# A minibinder against Yersinia pestis cytochrome b562

The starting design was a 93-residue minibinder that laid two helices and a loop against a largely helical face of probable soluble cytochrome b562 2 from Yersinia pestis.

Starting binder: SEREIRFYFRLIRRAERALERLPPSSDAARFDRAYNRLVDRVDDLLDLALFRDAGNPERAAPETRGLSEAEMEARFREAEREVERIEAAVRRQ

Target: ASVADDMETIAEHYGKVLKADSTAVIKQDLQAMRVAAVDAQKGIPTKLKSKVEDSPEMKDFRHGMDVLIGEIDGALALADQGKLDEAKQAAQDFKDTRNTYHKKYR

This is the structural model for those sequences.
Amino acid sequence: ASVADDMETIAEHYGKVLKADSTAVIKQDLQAMRVAAVDAQKGIPTKLKSKVEDSPEMKDFRHGMDVLIGEIDGALALADQGKLDEAKQAAQDFKDTRNTYHKKYR
Amino acid sequence: SEREIRFYFRLIRRAERALERLPPSSDAARFDRAYNRLVDRVDDLLDLALFRDAGNPERAAPETRGLSEAEMEARFREAEREVERIEAAVRRQ
């Protein structure tokens, strides 16, 4: 999928994470977000298609996806411990990270 | 509501698709700024829609938390008009 498609997929599942009423549901949506973030990291955002693969901008984009994946993994760990409300609270940072890098590198 | 959340994403993707059509000679920075202003405007509305939908409206940003449903709808319609202006401006490039 394109980076733009992956970013939309991340945001759609994010809405479901915020609404989740069980650890099983939140984990399913967090896992879907993680898959899309990993896929996005392998891609080239539209704004960076003229850059070489090792450009500072591509490195920063891939770093931003690492940050997002790490945030998702933190929430998954909380859900694995049965800490539904804490997982939902940890997820608040996903929006800011996704939006920052999407605006920067869409 | 999920309807509002989907409407938000449709607006964002419309604006993105419009910007993808910009010819190389265009003033991309102008359109990037317009896109960023649009996103900033509607992000707080999405935040409110998400938290109301989740049953936690008190978690939404203070500056939007008190908006009525009618006020939210008006803000989304204004954002839609802004997307239309962006689309039209890109077509003139």

On the binder's first helix, Phe9 rested against target Ala11 and Glu12, and Arg13 paired with target Asp5 and Glu8. The second helix presented acidic side chains to target Lys95, Lys103 and Arg106, then brought Leu50 and Phe51 to the patch around target Tyr14 and Leu18. All structures and outcomes here were computed, and none was confirmed by experiment.

Round 1. D43E and L50M altered the second helix, where Asp43 hydrogen-bonded to target Asn99 and Leu50 lay against target Tyr14 and Leu18. Introduced together, they were neutral for predicted binding, and the starting design remained the incumbent. Glu43 kept the hydrogen bond and reached target Arg98, while Met50 traded target Leu18 for Gly15. Both mutations preserved the local chemistry, which may be why little changed.

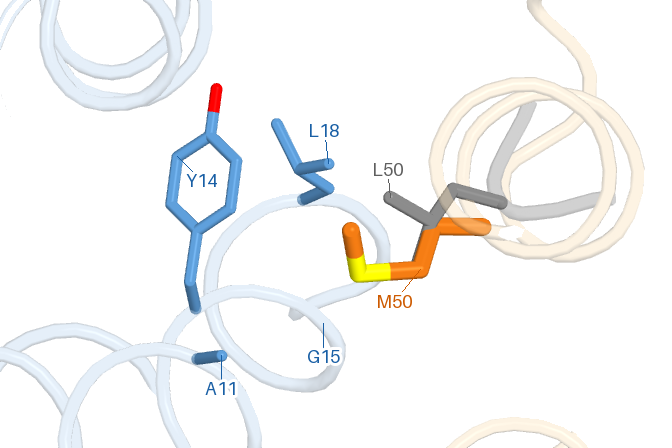
L50M beside target Tyr14, Gly15 and Leu18, with the old side chain gray, the new one orange and target residues blue. Throughout, dashed lines are the polar contacts of just the one model drawn; the text goes by what most predictions agree on, which may be fewer bonds.

Round 2. E4L and R21N replaced first-helix residues that had no lasting contact with the target. Following these mutations, the binder was predicted to bind slightly more strongly, and it became the incumbent. Neither new residue engaged the target. Elsewhere, binder Tyr8 and Asp43 picked up target Arg98, and binder Glu16 let go of target His102. Any benefit was presumably indirect.

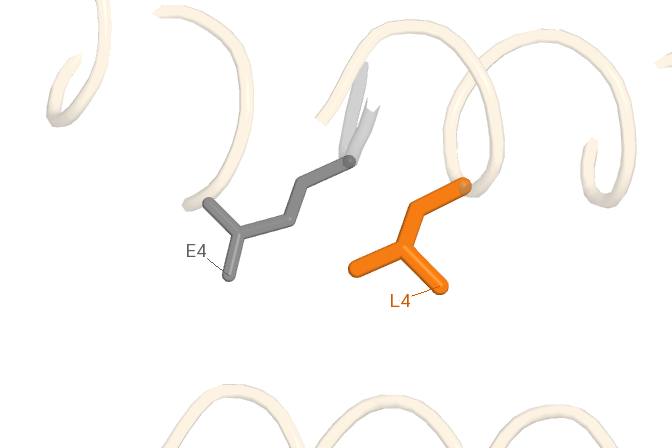
E4L, with no target residue near enough to draw.

Round 3. F9R and R13H changed Phe9, now against target Glu8 and Ala11, and Arg13, salt-bridged to target Asp5 and Glu8. Put simply, the pair made the binder stick less tightly in the prediction, and it was dropped. Arg9 paired with target Glu12, and His13 hydrogen-bonded to target Asp5 and Glu8. These polar contacts probably could not replace the aromatic ring, the full charge at position 13, or both.

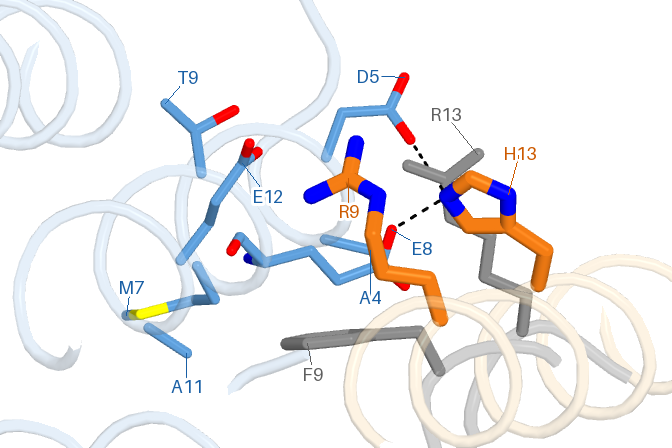
F9R and R13H with target Asp5, Glu8, Ala11 and Glu12.

Round 4. L50M came alone, at a leucine that leaned on target Tyr14. It was a neutral change for modelled binding and was not kept. Met50 touched target Ala11 as well as Tyr14, suggesting that either hydrophobic side chain could serve here.

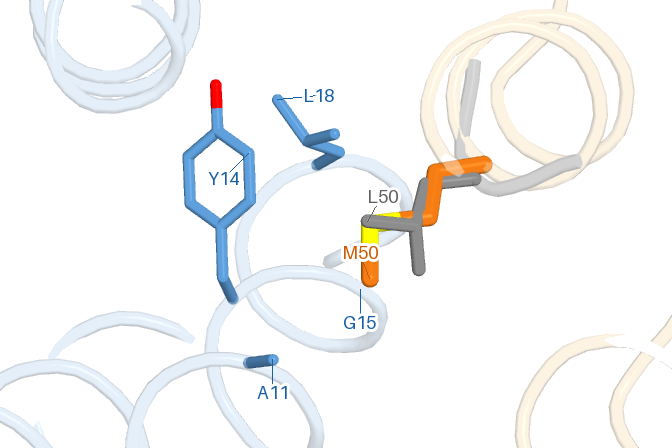
L50M among target Ala11, Tyr14, Gly15 and Leu18.

Round 5. Y8T removed a first-helix tyrosine that hydrogen-bonded to target Arg98 and His102, and R59L removed a loop arginine that bonded to target Gln92 and Asp93. Afterward the binder was predicted to bind more strongly, and both mutations were carried forward. Thr8 made no persistent contact, Leu59 lay against target Gln92, and binder Ile5 settled onto target Ala11 and Glu12. The lost polar contacts were apparently dispensable, though this round could not apportion the credit.

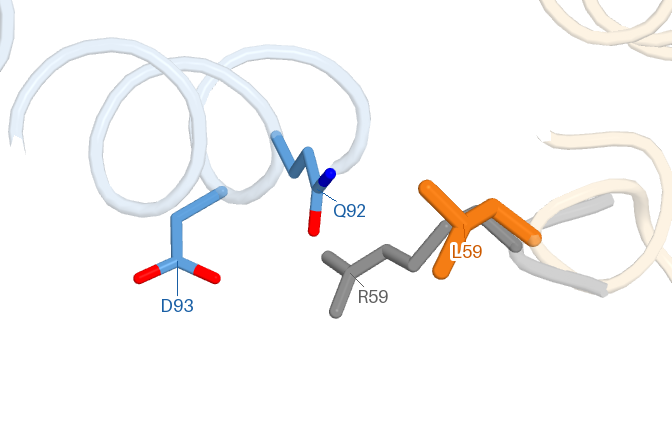
R59L near target Gln92 and Asp93.

Round 6. L59R put arginine back in place of the leucine resting on target Gln92, leaving binder Thr8 as it was. The reversal loosened the computed grip, so Leu59 stayed. Arg59 regained its hydrogen bonds to target Gln92 and its salt bridge to Asp93, but perhaps these did not repay the cost of ordering and desolvating a long, charged side chain. This pointed to R59L as a contributor in round 5.

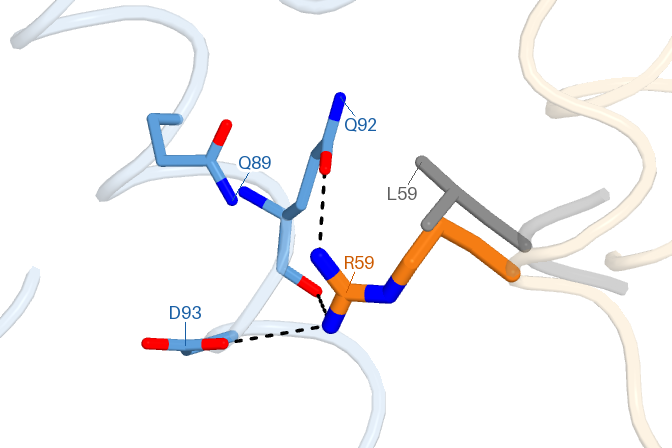
L59R with target Gln89, Gln92 and Asp93.

Round 7. F9R and Y35F changed Phe9, which covered target Met7, Glu8 and Ala11, and second-helix Tyr35, which lay along target Arg106. Together they were a large setback for predicted binding and were discarded. The binder could no longer be placed reliably, so no new contacts could be read. Since F9R also featured in round 3, suspicion fell on exchanging that ring for a charge.

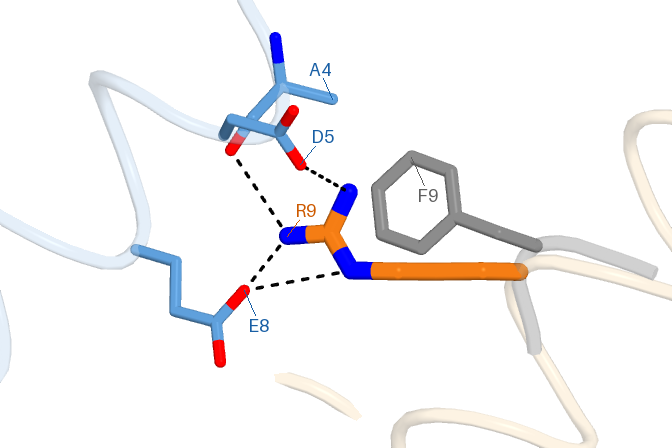
F9R near target Ala4, Asp5 and Glu8, with the old binder overlaid on the new pose.

Round 8. Y35F and L59A trimmed the side chains lying against target Arg106 and Gln92, respectively. With both in place, the binder was expected to bind about as strongly as before, and the incumbent stood. Phe35 still met target Arg106, while Ala59 only grazed target Gln92 and Lys95. That made F9R the likelier culprit in round 7, and suggested that removing arginine mattered more at position 59 than leucine's bulk.

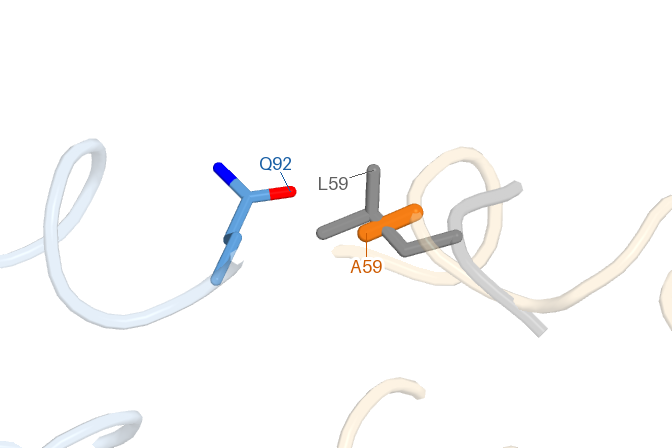
L59A beside target Gln92.

Round 9. V39L enlarged a second-helix valine that just brushed target His102. In short, it made the modelled binder stick more tightly, and this design became the incumbent. Leu39 pressed against target Arg106, as did binder Ile12, while binder Asp40 and Asp43 formed salt bridges to it. The longer side chain plausibly helped seat that arginine, with hydrocarbon along its stem and carboxylates at its charged tip.

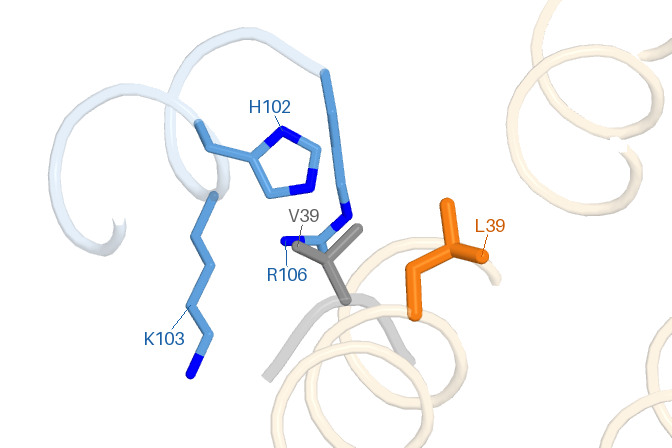
V39L with target His102, Lys103 and Arg106.

Round 10. R6H replaced a first-helix arginine that scarcely reached target Glu8. In this binder it was neutral for computed binding and was not retained. His6 hydrogen-bonded to target Glu8 and Glu12, but such bonds may have offered little over those the same groups could make with water.

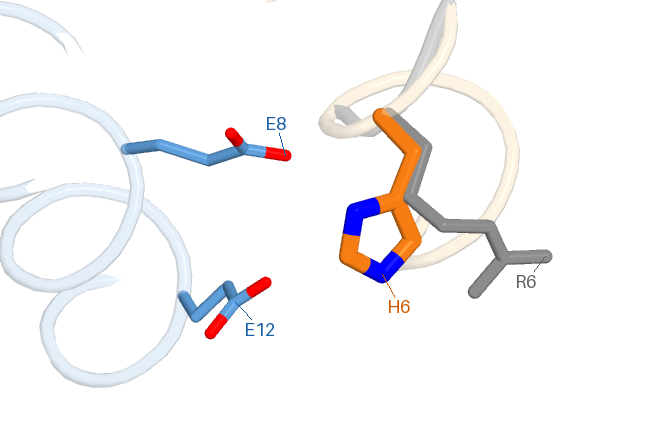
R6H near target Glu8 and Glu12.

Round 11. F51R changed the second-helix ring that sat against target Tyr14, Leu18 and Lys95. Following the mutation, the binder was predicted to bind more weakly, and Phe51 stayed. Arg51 hydrogen-bonded to target Tyr14 but gave up the packing. A positive charge probably suited this largely nonpolar patch poorly, especially with a lysine alongside.

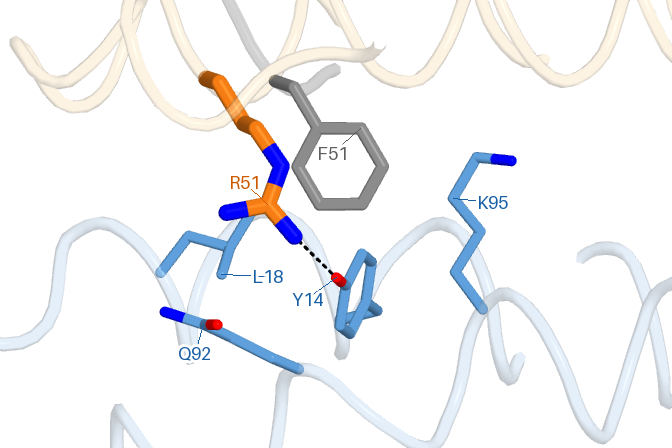
F51R among target Tyr14, Leu18, Gln92 and Lys95.

Round 12. F51Q exchanged the same ring, on the same patch, for an uncharged amide. It made the binder hold less tightly in the model and was set aside. Gln51 hydrogen-bonded to target Gln92 without replacing the ring's contacts. With charged and neutral polar residues both falling short, lost hydrophobic packing was the simplest shared explanation.

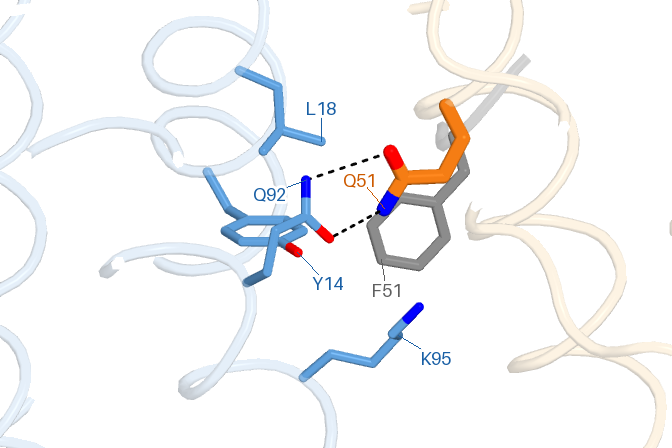
F51Q among target Tyr14, Leu18, Gln92 and Lys95.

Round 13. E16Y and D53A changed first-helix Glu16, which rested on target Thr46, and second-helix Asp53, which skimmed target Lys19. The combination was neutral for predicted binding, leaving the incumbent in place. Tyr16 hydrogen-bonded to target Lys47 and lay against it and Arg106, while Ala53 stayed marginal. Neither acid seemed essential, though the tyrosine's contacts may have offset a loss.

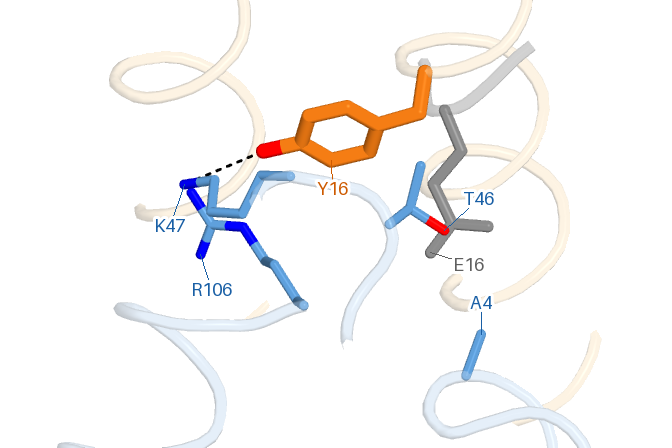
E16Y with target Thr46, Lys47 and Arg106.

Round 14. R13Y replaced the arginine that bridged target Asp5 and Glu8. After this change the binder was predicted to bind far more weakly, and Arg13 was kept. Tyr13 found no stable partner, and although binder Arg10 took up target Glu8, that evidently did not compensate. As a lone mutation, it argued that this acidic patch favored a long, positive side chain at position 13, consistent with round 3.

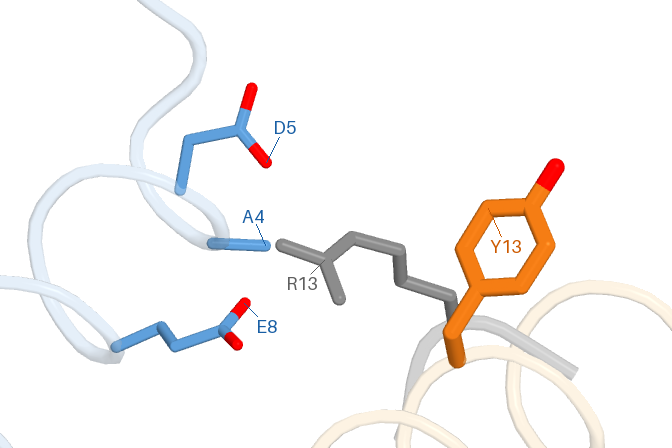
R13Y near target Ala4, Asp5 and Glu8.

Round 15. E20Y and N56K changed first-helix Glu20, which touched target Thr46 and paired with Lys49, and loop Asn56, which hydrogen-bonded to target Gln92. Put simply, they made the modelled binder stick far less tightly, and neither was kept. Tyr20 had no consistent contact, and Lys56 hardly reached target Gln92. Polar anchors were lost at opposite ends of the interface, and either loss could have been responsible.

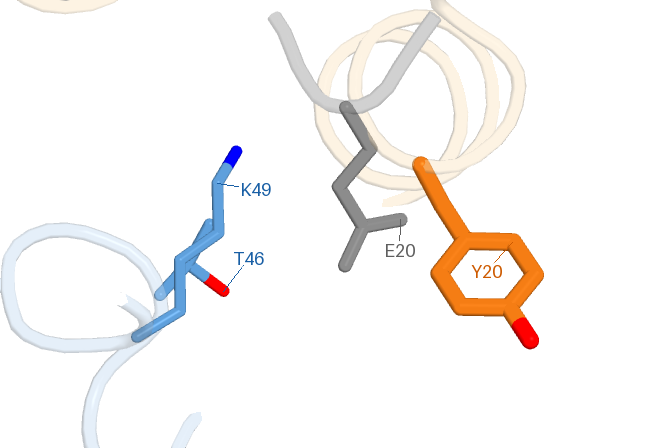
E20Y beside target Thr46 and Lys49.

Round 16. E16S shortened the residue on target Thr46, and D44F replaced a second-helix aspartate paired with target Lys103. Introduced together, they were a major setback for computed binding and were rejected. Ser16 made only glancing contact with target Thr46, and Phe44 did not settle on the target. Since round 13 had tolerated losing the charge at position 16, the cause may have been reduced bulk there, the missing Asp44 salt bridge, or both.

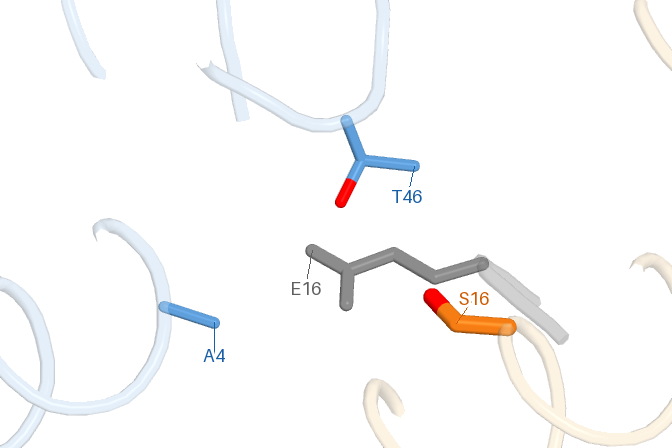
E16S with target Ala4 and Thr46.

Round 17. F9N and R13N changed Phe9, by now against target Met7, Glu8 and His102, and Arg13, still paired with target Asp5 and Glu8. Following them, predicted binding was far weaker, and the incumbent held. No trustworthy arrangement of the complex emerged. Short, neutral asparagines presumably supplied neither the ring's surface nor the arginine's reach and charge.

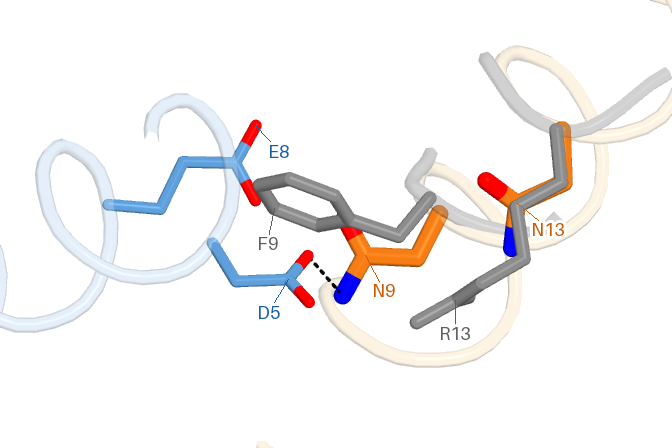
F9N and R13N near target Asp5 and Glu8, with the old binder superimposed on the new pose.

Round 18. D40W and D53E altered second-helix Asp40, salt-bridged to target Arg106, and Asp53, at the fringe of target Lys19. They made the binder stick far less tightly in the prediction and were not adopted. The pose was too uncertain to interpret. Swapping a partner of target Arg106 for a bulky indole seemed the likelier cause, but neither mutation was tried alone.

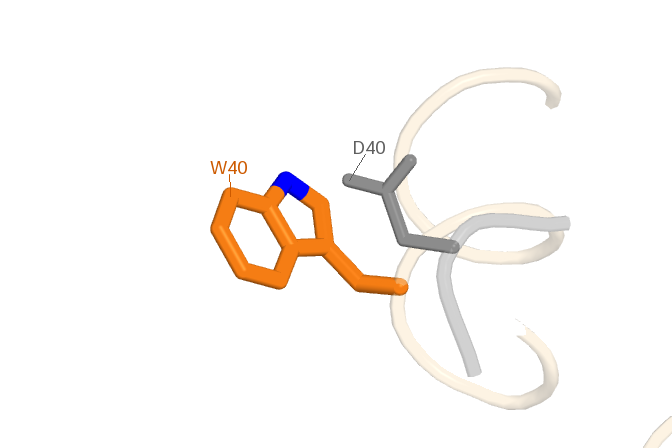
D40W, with the old binder overlaid on the new pose and no target residue near enough to draw.

The best design was the one from round 9, carrying E4L, Y8T, R21N, V39L and R59L. Its predicted binding was far better than that of the starting design, and its interface was modelled with confidence.

Final binder: SERLIRFTFRLIRRAERALENLPPSSDAARFDRAYNRLLDRVDDLLDLALFRDAGNPELAAPETRGLSEAEMEARFREAEREVERIEAAVRRQ

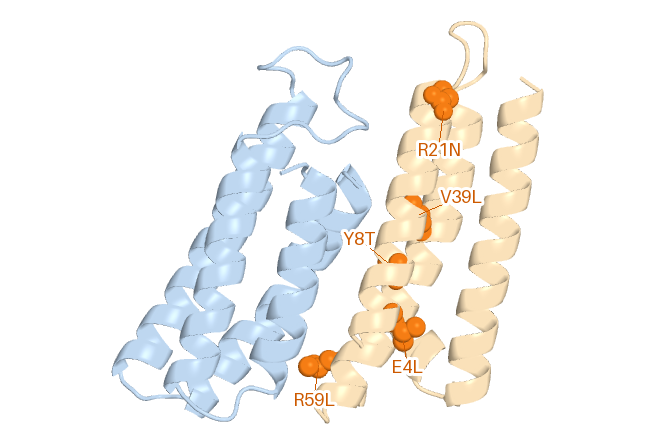
The whole final complex, with the target pale blue, the binder pale orange and side chains that differ from the start as orange spheres.

On the binder's first helix, the predictions favored arginine at position 13, facing target Asp5 and Glu8. They also appeared to favor phenylalanine at position 9, over target Met7, Glu8 and His102, although it was never mutated alone. On the second helix they favored leucine over valine at 39, against target Arg106, and a hydrophobic ring at 51, against target Tyr14, Leu18 and Lys95. In the loop, leucine or apparently alanine suited position 59 better than arginine. Paired mutations gave less direct support for keeping binder Glu20, Asp40 and Asp44 opposite target Lys49, Arg106 and Lys103, respectively, and binder Asn56 beside target Gln92. Binder positions 6, 35 and 50 tolerated modest changes. The moves to avoid, by these predictions, were making the packed phenylalanines polar, putting aromatics in place of salt-bridging residues, and assuming that an added hydrogen bond or salt bridge would tighten binding.